# Reading a nanobody interface with Complexin-2

A lone phenylalanine sits among the many glutamates of a helical site on Complexin-2 from Oscillospiraceae. This protein, possibly a single domain of it, is our target, and the binder is a nanobody.

Target sequence: MEQILDVLYNYIQENRIAYYLNGDPEYCLAGRRMDEAEEWLEANLPPEARARLERLAAARAERDFRYERALFRCGLGLGLELAGSGWLPG

Starting nanobody: QVQLVESGGGLVQPGGSLRLSCAASGFTASLRIFAWFRQAPGKEREGVSWLYVLNGYATYVDSVKDRFTISRHNANNTVYLQMNMLKPEDTAIYYCAASRRIPGGNDAEGYRYWGQGTQVTVSS

Co-folded model of the target and the binder:
């Protein structure tokens, strides 16, 4: 079970998610703003503060990855339930 | 500023092997993906291999599958491309790229950080 869900998650990452995100200007803008802010902080923070920000970034990335996987599983399960009920007719 | 520096390119005979390195420095903790692209003379830049940082998933364009392996050593922030069974058609400049966002597979424009490239030449 866990392995097949990981395969499906990776398939979406590789083949599907870009269709939705590249067509989303707010996502792209937020990404550029994040990149610019991190670059500014890298250039302007003292070393101790920069190290703490990097630890925060790493922890946030791990938390968000686990949330994304959970959201994928919930969305898949709901979609299967709707398809089995006839709510999503062809 | 995130900087990517490639090394390990060179001249090799068909059937040979090379290992490319991409040393990442700067604020790298939020990078989500590394990729190798290549550009042969007179051709468009094309994606070769991708490494999804948080789960270690690696994928490859079909023409290099089973011959190339992408990997990462977290301790030294270096991404590698092991290239085995090299063919003349693998001749190209190889570029390391990275992003804080997951772009579409072969979408070079989705990558914010790029290395300068390293030449790989496969000839007898």
């Amino acid at each position: 079970m866990e392995q097949i869900l990981d395969v499906l998650y990776n398939y979406i990452q590789e083949n599907r998610i870009a269709y939705y995100l590249n067509g989303d200007p707010e996502y792209c803008l937020a990404g550029r703003r994040m990149d610019e802010a991190e670059e500014w902080l890298e250039a302007n923070l003292p070393p101790e503060a920069r190290a703490r920000l990097e630890r925060l970034a790493a922890a946030r990335a791990e938390r968000d990855f686990r949330y994304e996987r959970a959201l994928f599983r919930c969305g898949l399960g709901l979609g299967l339930e709707l398809a089995g009920s006839g709510w999503l007719p062809g | 500023q995130v900087q990517l520096v490639e090394s390990g390119g060179g001249l090799v005979q068909p059937g040979g092997s090379l290992r490319l390195s991409c040393a990442a420095s700067g604020f790298t903790a939020s990078l989500r993906i590394f990729a190798w692209f290549r550009q042969a003379p007179g051709k468009e830049r094309e994606g070769v291999s991708w490494l999804y940082v948080l789960n270690g998933y690696a994928t490859y364009v079909d023409s290099v599958k089973d011959r190339f392996t992408i990997s990462r050593h977290n301790a030294n922030n270096t991404v590698y491309l092991q290239m085995n069974m090299l063919k003349p058609e693998d001749t190209a400049i190889y570029y390391c790229a990275a992003s804080r966002r997951i772009p579409g597979g072969n979408d070079a424009e989705g990558y914010r950080y790029w290395g300068q490239g390293t030449q790989v030449t496969v000839s007898s």

The structures and effects described here come from a structural model, so they are plausible predictions that no experiment has checked.

Numbering runs sequentially along each chain, without an antibody scheme. That phenylalanine is target F65, near the binder's CDR2 loop, while CDR1 and CDR3 face a stretch containing target D35, E38, E39 and E42. Each mutant is made from the working design, the best so far, and compared with it. Substitutions are always in the binder and come in groups, so explanations are inferences.

## 1. S30→V/L54→I/R101→Q/R112→M

Binder S30 hydrogen-bonds to target E38, and L54 rests on A61 and F65. In CDR3, R101 lies against target Y27 and G31, and R112 forms salt bridges with D35 and E39.

The mutant's predicted binding is much weaker than the starting design's. I54 keeps the leucine's contacts and Q101 bonds to the G31 backbone, but V30 loses the hydrogen bond and M112 the salt bridges. Removing positive charge beside an acidic helix is a likely cost.

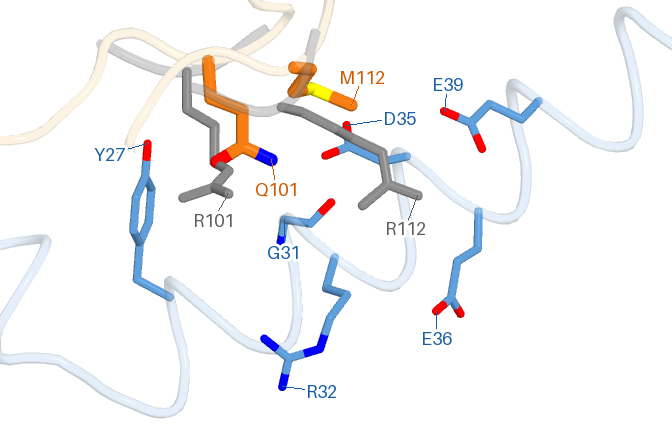
R101→Q and R112→M near target G31, D35 and E39, with old side chains gray, new ones orange and target residues blue. Throughout, dashed lines are the polar contacts of just the one model drawn; some don't hold up in repeat predictions, and the text doesn't count them.

## 2. G26→K/Y52→N/N55→Y/R100→K

Binder G26 grazes target E42 and E54, Y52 leans on Q13, N55 hydrogen-bonds to N10, and R100 pairs with D35 and E38.

With these changes, the binder is expected to bind far less tightly. K26 only brushes E54, and K100 keeps just the E38 bridge. N52 loses touch with the target, while Y55 lies against Y9, N10 and F65 without the hydrogen bond. The CDR2 losses may outweigh the added aromatic surface.

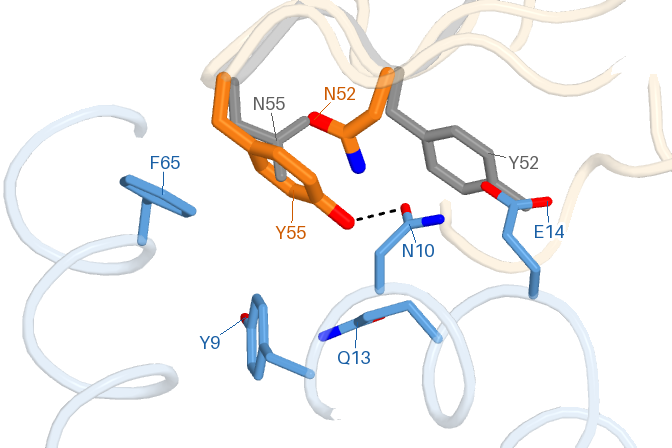
N55→Y and Y52→N near target Y9, N10, Q13 and F65.

## 3. L54→Q/R101→H/P103→G/G110→P

Binder L54 contacts target A61 and F65, and R101 contacts target Y27 and G31. P103 skims A18, and G110 has no lasting partner.

The predicted effect on binding is favorable, and this becomes the working design. Q54 keeps the leucine's contacts, and P110 brushes N22. H101 fits against G31, M34 and D35, hydrogen-bonding to D35 and the G31 backbone. The backbone of G103 bonds to N22, and that of binder I102 to target Y27. Glycine, unlike proline, has a backbone NH and bends freely, which may help CDR3 settle.

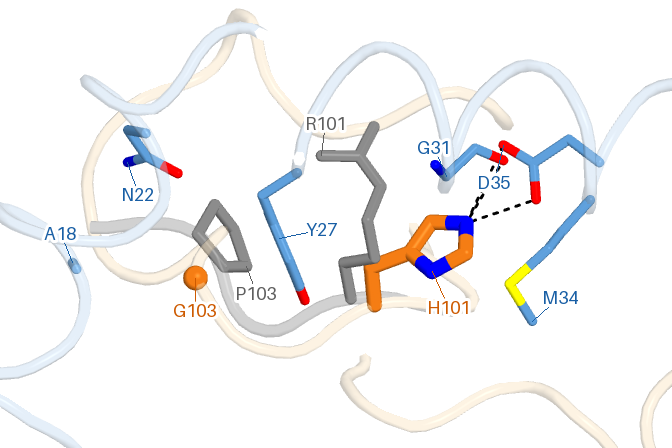
R101→H and P103→G near target N22, G31, M34 and D35.

## 4. G26→L/F27→Y/Q54→M/R112→K

Binder G26 is peripheral, whereas F27 nestles among target E38, E42, L53 and E54. Q54 meets A61 and F65, and R112 lies along D35 while bridging to E39.

Predicted affinity falls relative to the working design. L26 finds no partner, M54 adds contact with E62, and K112 keeps only its E39 bridge. The new tyrosine loses E38 and the backbone bond to E42, so its hydroxyl may disturb the ring's seating.

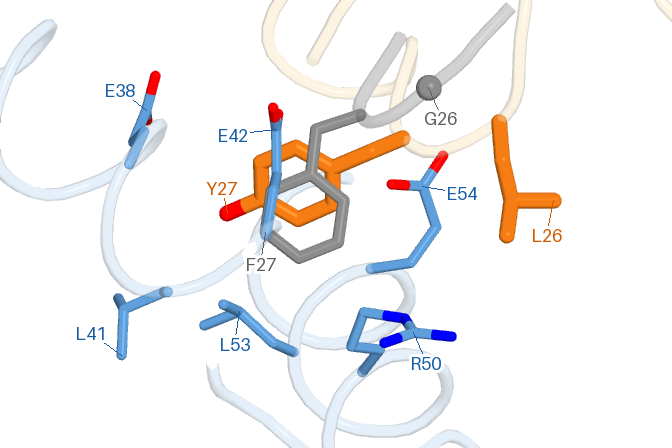
F27→Y and G26→L near target E38, E42, L53 and E54.

## 5. G26→Y/S30→G/G56→S/Y57→H

Binder G26 lies at the edge of target E42 and E54, and S30 bonds to E38. G56 makes no regular contact, while Y57 rests on N10 and bonds to E14.

This mutant is predicted to bind more strongly and becomes the working design. The substituted residues do little directly: Y26 grazes E42, G30 skims A57, A58 and A61, S56 stays free, and H57 keeps only N10. Elsewhere, binder F27 gains target A57, I102 gains L21, and D107 bonds to N22. A subtle reseating of the loops may outweigh the lost hydrogen bonds.

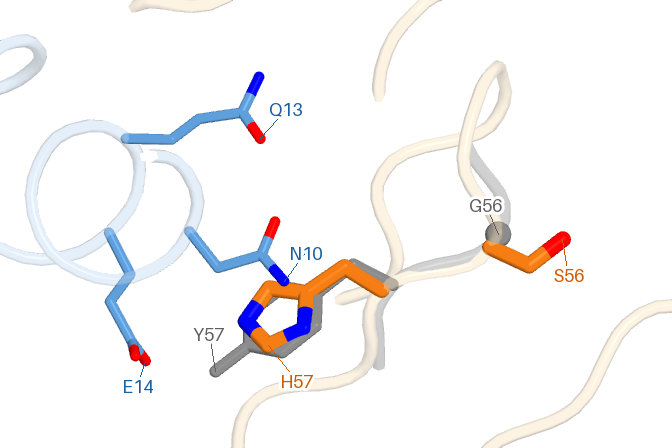
Y57→H and G56→S near target N10, Q13 and E14.

## 6. F27→W/G30→V/G104→I/Y113→E

Binder F27 now spans target E38, E42, L53, E54 and A57. G30 is near the alanines, G104 brushes N22, and Y113 hydrogen-bonds to E39.

The modelled association is much weaker than the working design's. W27 bonds to E42 and reaches R50 but gives up E38 and A57. V30 and I104 make only glancing contacts. E113 loses E39, plausibly because the carboxylates repel each other.

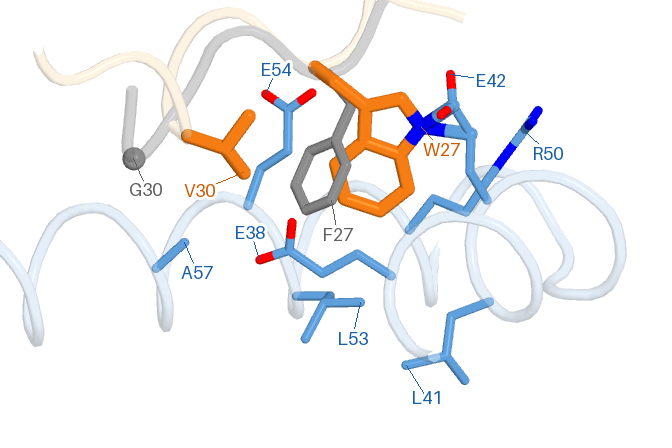
F27→W and G30→V near target E38, E42, R50 and A57.

## 7. Y26→F/Y52→I/N55→I/R100→S

Binder Y26 grazes target E42. Y52 rests on Q13 and bonds to its backbone, N55 bonds to N10 beside F65, and R100 pairs with E38.

Here the binder is expected to hold far less tightly. The model cannot place it with confidence, so there are no new contacts to read. Stripping polar groups from CDR2 and a charge from CDR3 together may leave too little to fix its orientation.

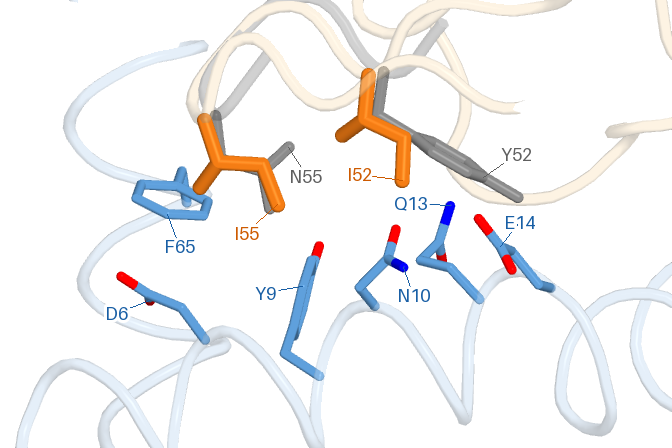
N55→I and Y52→I near target N10, Q13 and F65.

## 8. G30→S/H57→Y/G103→P

These substitutions restore starting residues. Binder G30 skims target A57, A58 and A61, H57 rests on N10, and the G103 backbone bonds to N22.

The change is predicted to be unfavorable. Y57 recovers its bond to E14, but S30 does not recover its bond to E38. P103 loses N22, and binder F27 loses A57. This fits the idea that the glycines help the loops sit closely.

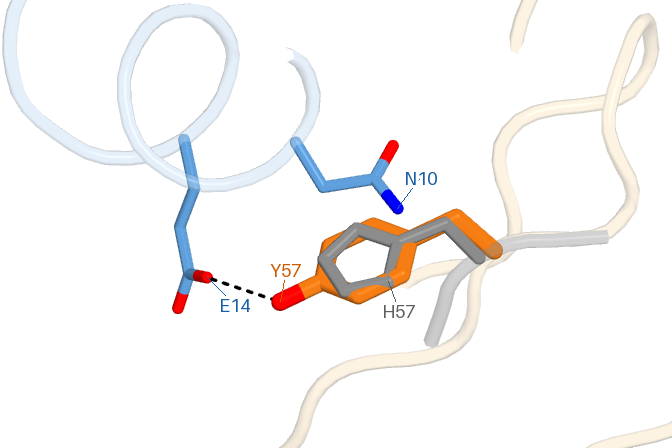
H57→Y near target N10 and E14.

## 9. F27→D/A29→L/H101→Y

Binder F27 occupies its patch around target L53, A29 touches E54 and A58, and H101 sits against G31, M34 and D35.

Computed affinity drops sharply. D27 only grazes E54, as might be expected of a short, negative side chain among glutamates. L29 adds contact with R55. Y101 keeps M34 and bonds to E38 but gives up G31 and D35, perhaps being too long for the histidine's niche.

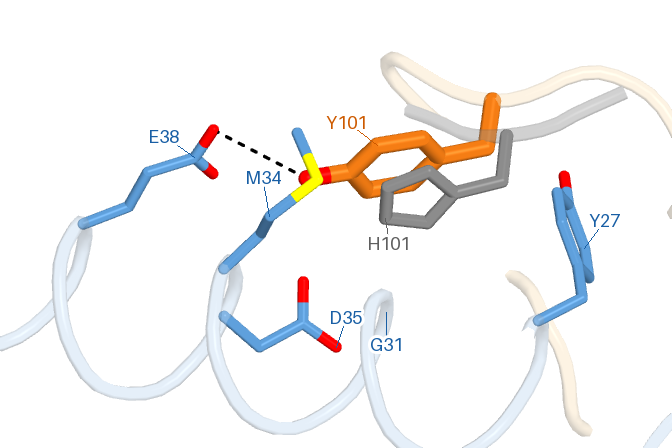
H101→Y near target G31, M34, D35 and E38.

## 10. H101→R/I102→K/G103→F/Y113→S

In CDR3, binder H101 bonds to target G31 and D35, I102 rests on L21, G103 bonds to N22, and Y113 bonds to E39.

The mutant is predicted to bind less strongly. R101 forms a salt bridge with D35, K102 forms another with E68, and F103 lies against I17 and A18. However, the contacts with M34, L21 and N22 go, and S113 falls short of E39. Extra salt bridges apparently do not make up for the lost fit.

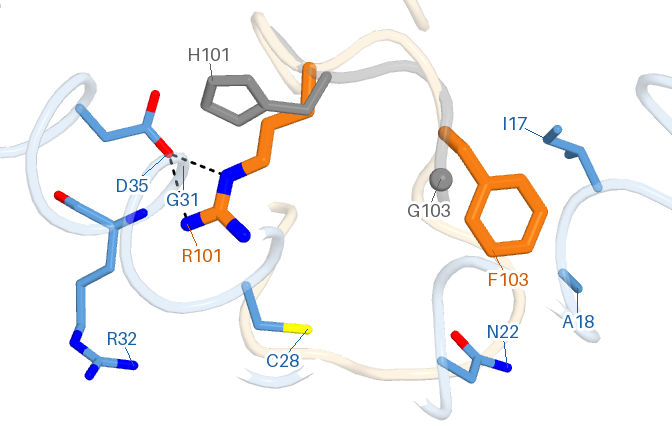
H101→R and G103→F near target A18, N22, G31 and D35.

## 11. F27→L/A29→G/R100→W

Binder F27 and A29 together cover target L53, E54, A57 and A58, while R100 pairs with E38.

The predicted grip on the target is much weaker, and the nanobody shifts position. L27 and G29 are left with backbone bonds to E54 and E38, respectively. W100 lies against target Y27 and G31 and bonds to D35, while binder H101 loses G31. The indole may be displacing its neighbor as well as removing a useful charge.

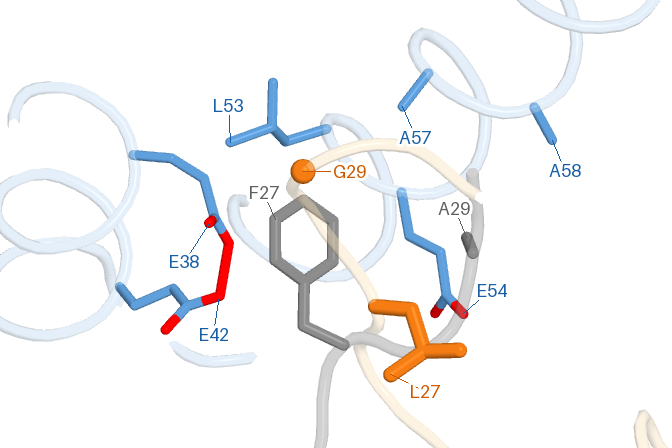
F27→L and A29→G near target E38, L53, E54 and A58.

## 12. Y26→N/F27→Y/P110→E/R112→Y

Binder Y26 and P110 lightly touch target E42 and N22, respectively. F27 sits in its usual patch, and R112 lies along D35 and E39, bridging to the latter.

With this set, binding is expected to be far looser. N26 has no partner, but this time the tyrosine at 27 keeps all the phenylalanine's contacts. Y112 still touches D35 and E39 without the salt bridge, and E110 grazes N22 and C28. Charge is a likely culprit, since CDR3 loses a cation and gains an anion.

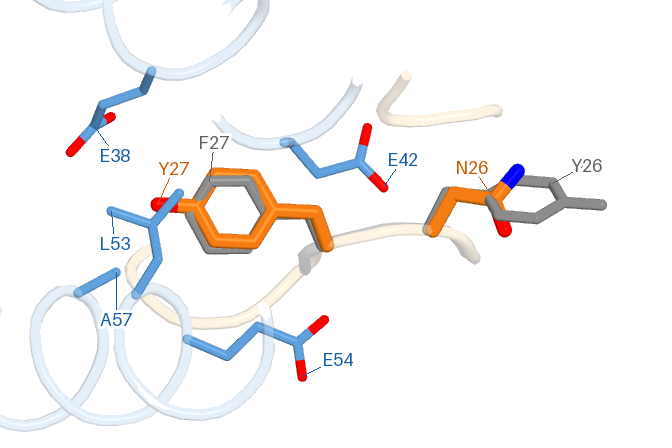
F27→Y and Y26→N near target E38, E42, L53 and E54.

## 13. R100→K/N106→P/D107→E

Binder R100 forms a salt bridge with target E38, N106 has no stable contact, and D107 hydrogen-bonds to N22.

The predicted effect is favorable, making this the working design. K100 keeps the bridge and also lies against E38. Neither P106 nor E107 engages the target, yet binder I102 gains E68 and P110 settles on N22. Proline may stiffen the loop in a useful shape. R100→K also appears in mutant 2, so that mutant's decline may owe more to its other substitutions.

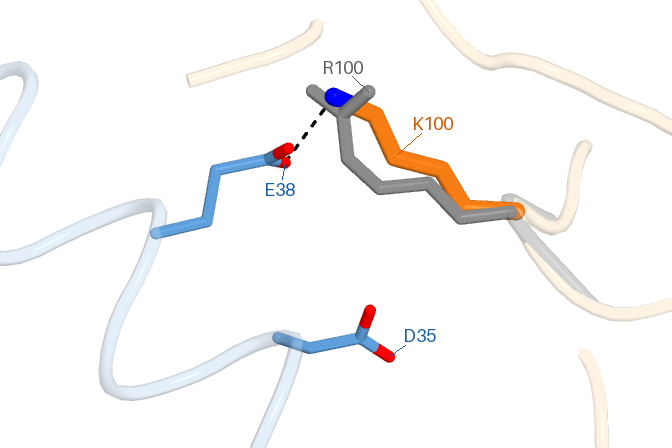
R100→K near target D35 and E38.

## 14. F27→Y/A29→V/H57→F/G104→M

Binder F27 and A29 lie against the helix carrying target L53 and A58. In the working design, H57 hydrogen-bonds to N10 and E14, and the G104 backbone to N22.

Predicted affinity falls steeply. The new tyrosine bonds to R50 but leaves E38, L53 and A57, and V29 keeps only A58. F57 touches N10 and E14 but cannot hydrogen-bond to them, and M104 loses the N22 bond. Losses across all the loops probably add up.

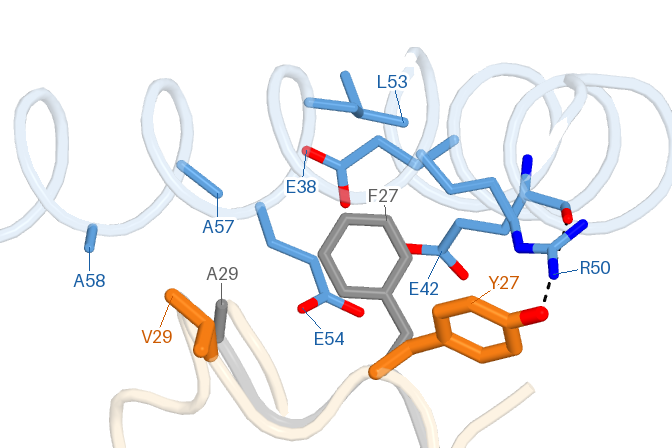
F27→Y and A29→V near target R50, L53, A57 and A58.

## 15. Y26→T/I102→A/R112→Y/Y113→S

Binder Y26 grazes target E42, I102 lies against L21 and E68, and both R112 and Y113 engage E39.

This mutant is predicted to bind much less strongly. T26 rests on E42, but A102 offers only a backbone bond to target Y27. Y112 and S113 both lose the target, and binder Q1 lets go of E39 and E42. Releasing this acidic patch while removing the isoleucine's bulk could explain the drop.

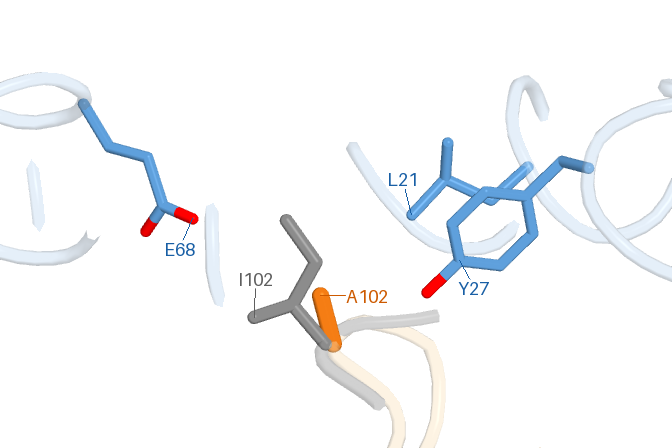
I102→A near target L21, Y27 and E68.

## 16. Y26→N/R32→M/G105→F

Binder Y26 and G105 only skim target E42 and A18, respectively, while binder R32 forms a salt bridge with E68.

The computed interaction is far weaker than the working design's. N26 and F105 remain marginal, M32 finds no partner, and binder I102 also loses E68. The missing salt bridge is the clearest suspect, although a bulky residue at 105 could also distort CDR3.

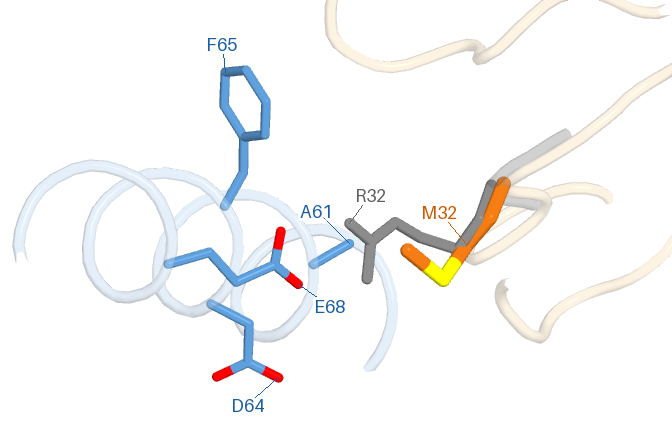
R32→M near target F65 and E68.

## 17. Y52→F/P110→K/R112→K

Binder Y52 leans on target Q13, P110 rests on N22, and R112 lies along D35 and bridges to E39.

The binder is expected to attach far less tightly. F52 keeps Q13, and K112 keeps the bridge but loses the close fit along D35 and E39. K110 only brushes A18 and N22, and binder F27 slips off E38 and L53. Net positive charge rises here, so charge alone seems insufficient.

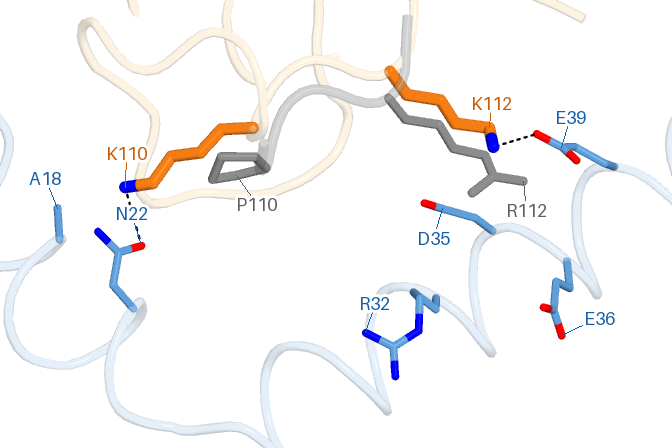
R112→K and P110→K near target N22, D35 and E39.

## 18. F27→M/A29→V/R32→D/G104→N

Binder F27 fills the patch around target L53, and A29 meets E54 and A58. Binder R32 pairs with E68, and G104 bonds to N22.

The prediction is strongly unfavorable. M27 merely grazes E54, V29 moves to E38 and A57, and N104 loses the backbone bond. D32 makes no contact and is probably repelled by E68. Flexible methionine seems a poor stand-in for a flat ring.

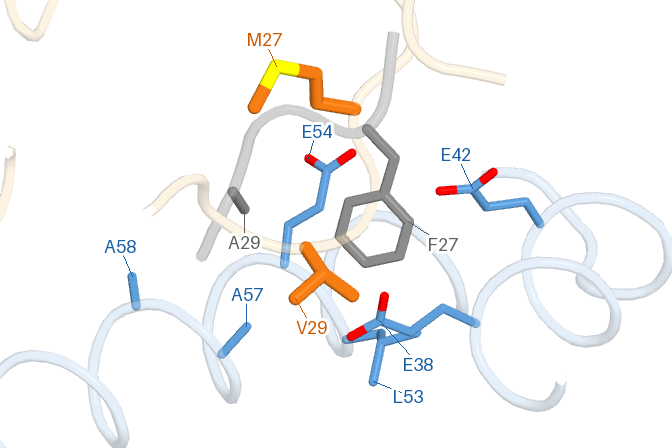
F27→M and A29→V near target E38, L53, E54 and A57.

## 19. Y26→K/Y52→E/T59→R/P110→Y

Binder Y26 brushes target E42, while Y52, T59 and P110 rest on Q13, E14 and N22, respectively.

Modelled affinity drops a long way. K26 has no partner, and E52 hardly reaches Q13. R59 lies against E14 and bonds to its backbone without forming a salt bridge, while Y110 keeps N22. Losing the ring at 52 or the proline's rigidity may matter, but the contacts explain little of so large a decline.

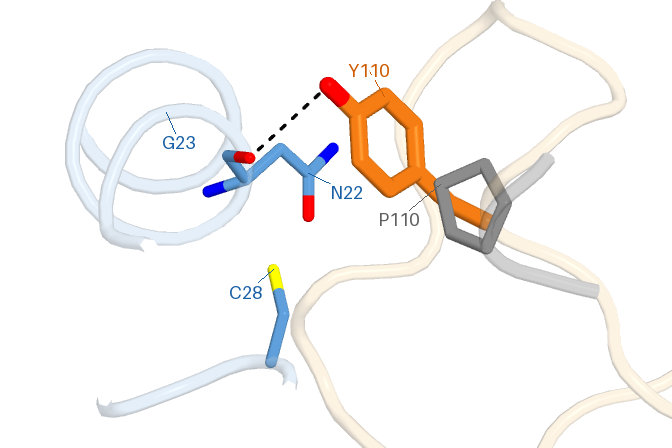
P110→Y near target N22, G23 and C28.

## What this target wants

The best design is mutant 13, which carries forward the substitutions of mutants 3 and 5. It is predicted to bind far better than the starting nanobody, with a confidently modelled interface.

Final nanobody: QVQLVESGGGLVQPGGSLRLSCAASYFTAGLRIFAWFRQAPGKEREGVSWLYVQNSHATYVDSVKDRFTISRHNANNTVYLQMNMLKPEDTAIYYCAASKHIGGGPEAEPYRYWGQGTQVTVSS

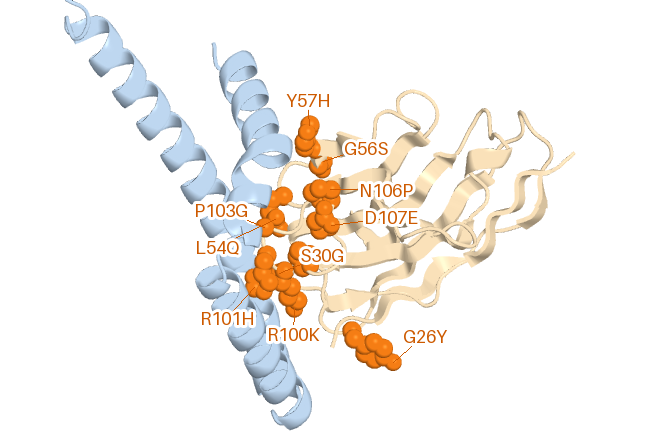
The final complex, with the target pale blue, the binder pale orange and side chains that differ from the start as orange spheres.

No substitution is tested alone, so these preferences are patterns across groups. In CDR1, the predictions favor phenylalanine at binder position 27 against target L53 and its neighbors, with small residues at 29 and 30 facing the alanines. Every mutant that replaces binder F27 fares worse.

They favor positive charges with specific partners: binder R32 with target E68, K100 with E38, and R112 with E39, which Y113 and framework Q1 also engage. In CDR3, they favor compact, hydrogen-bonding H101 against target G31, M34 and D35, and hydrophobic I102 against L21. Glycines at 103 and 104 offer backbone bonds to N22, with P110 alongside.

In CDR2, they favor binder Y52 against target Q13, Q54 against A61 and F65, and polar N55 and H57 bonding to N10, with H57 also reaching E14.

The predictions argue against acidic residues at binder positions 27, 32 and 113, against bulk in place of the CDR3 glycines, and against adding positive charge at the expense of close fit.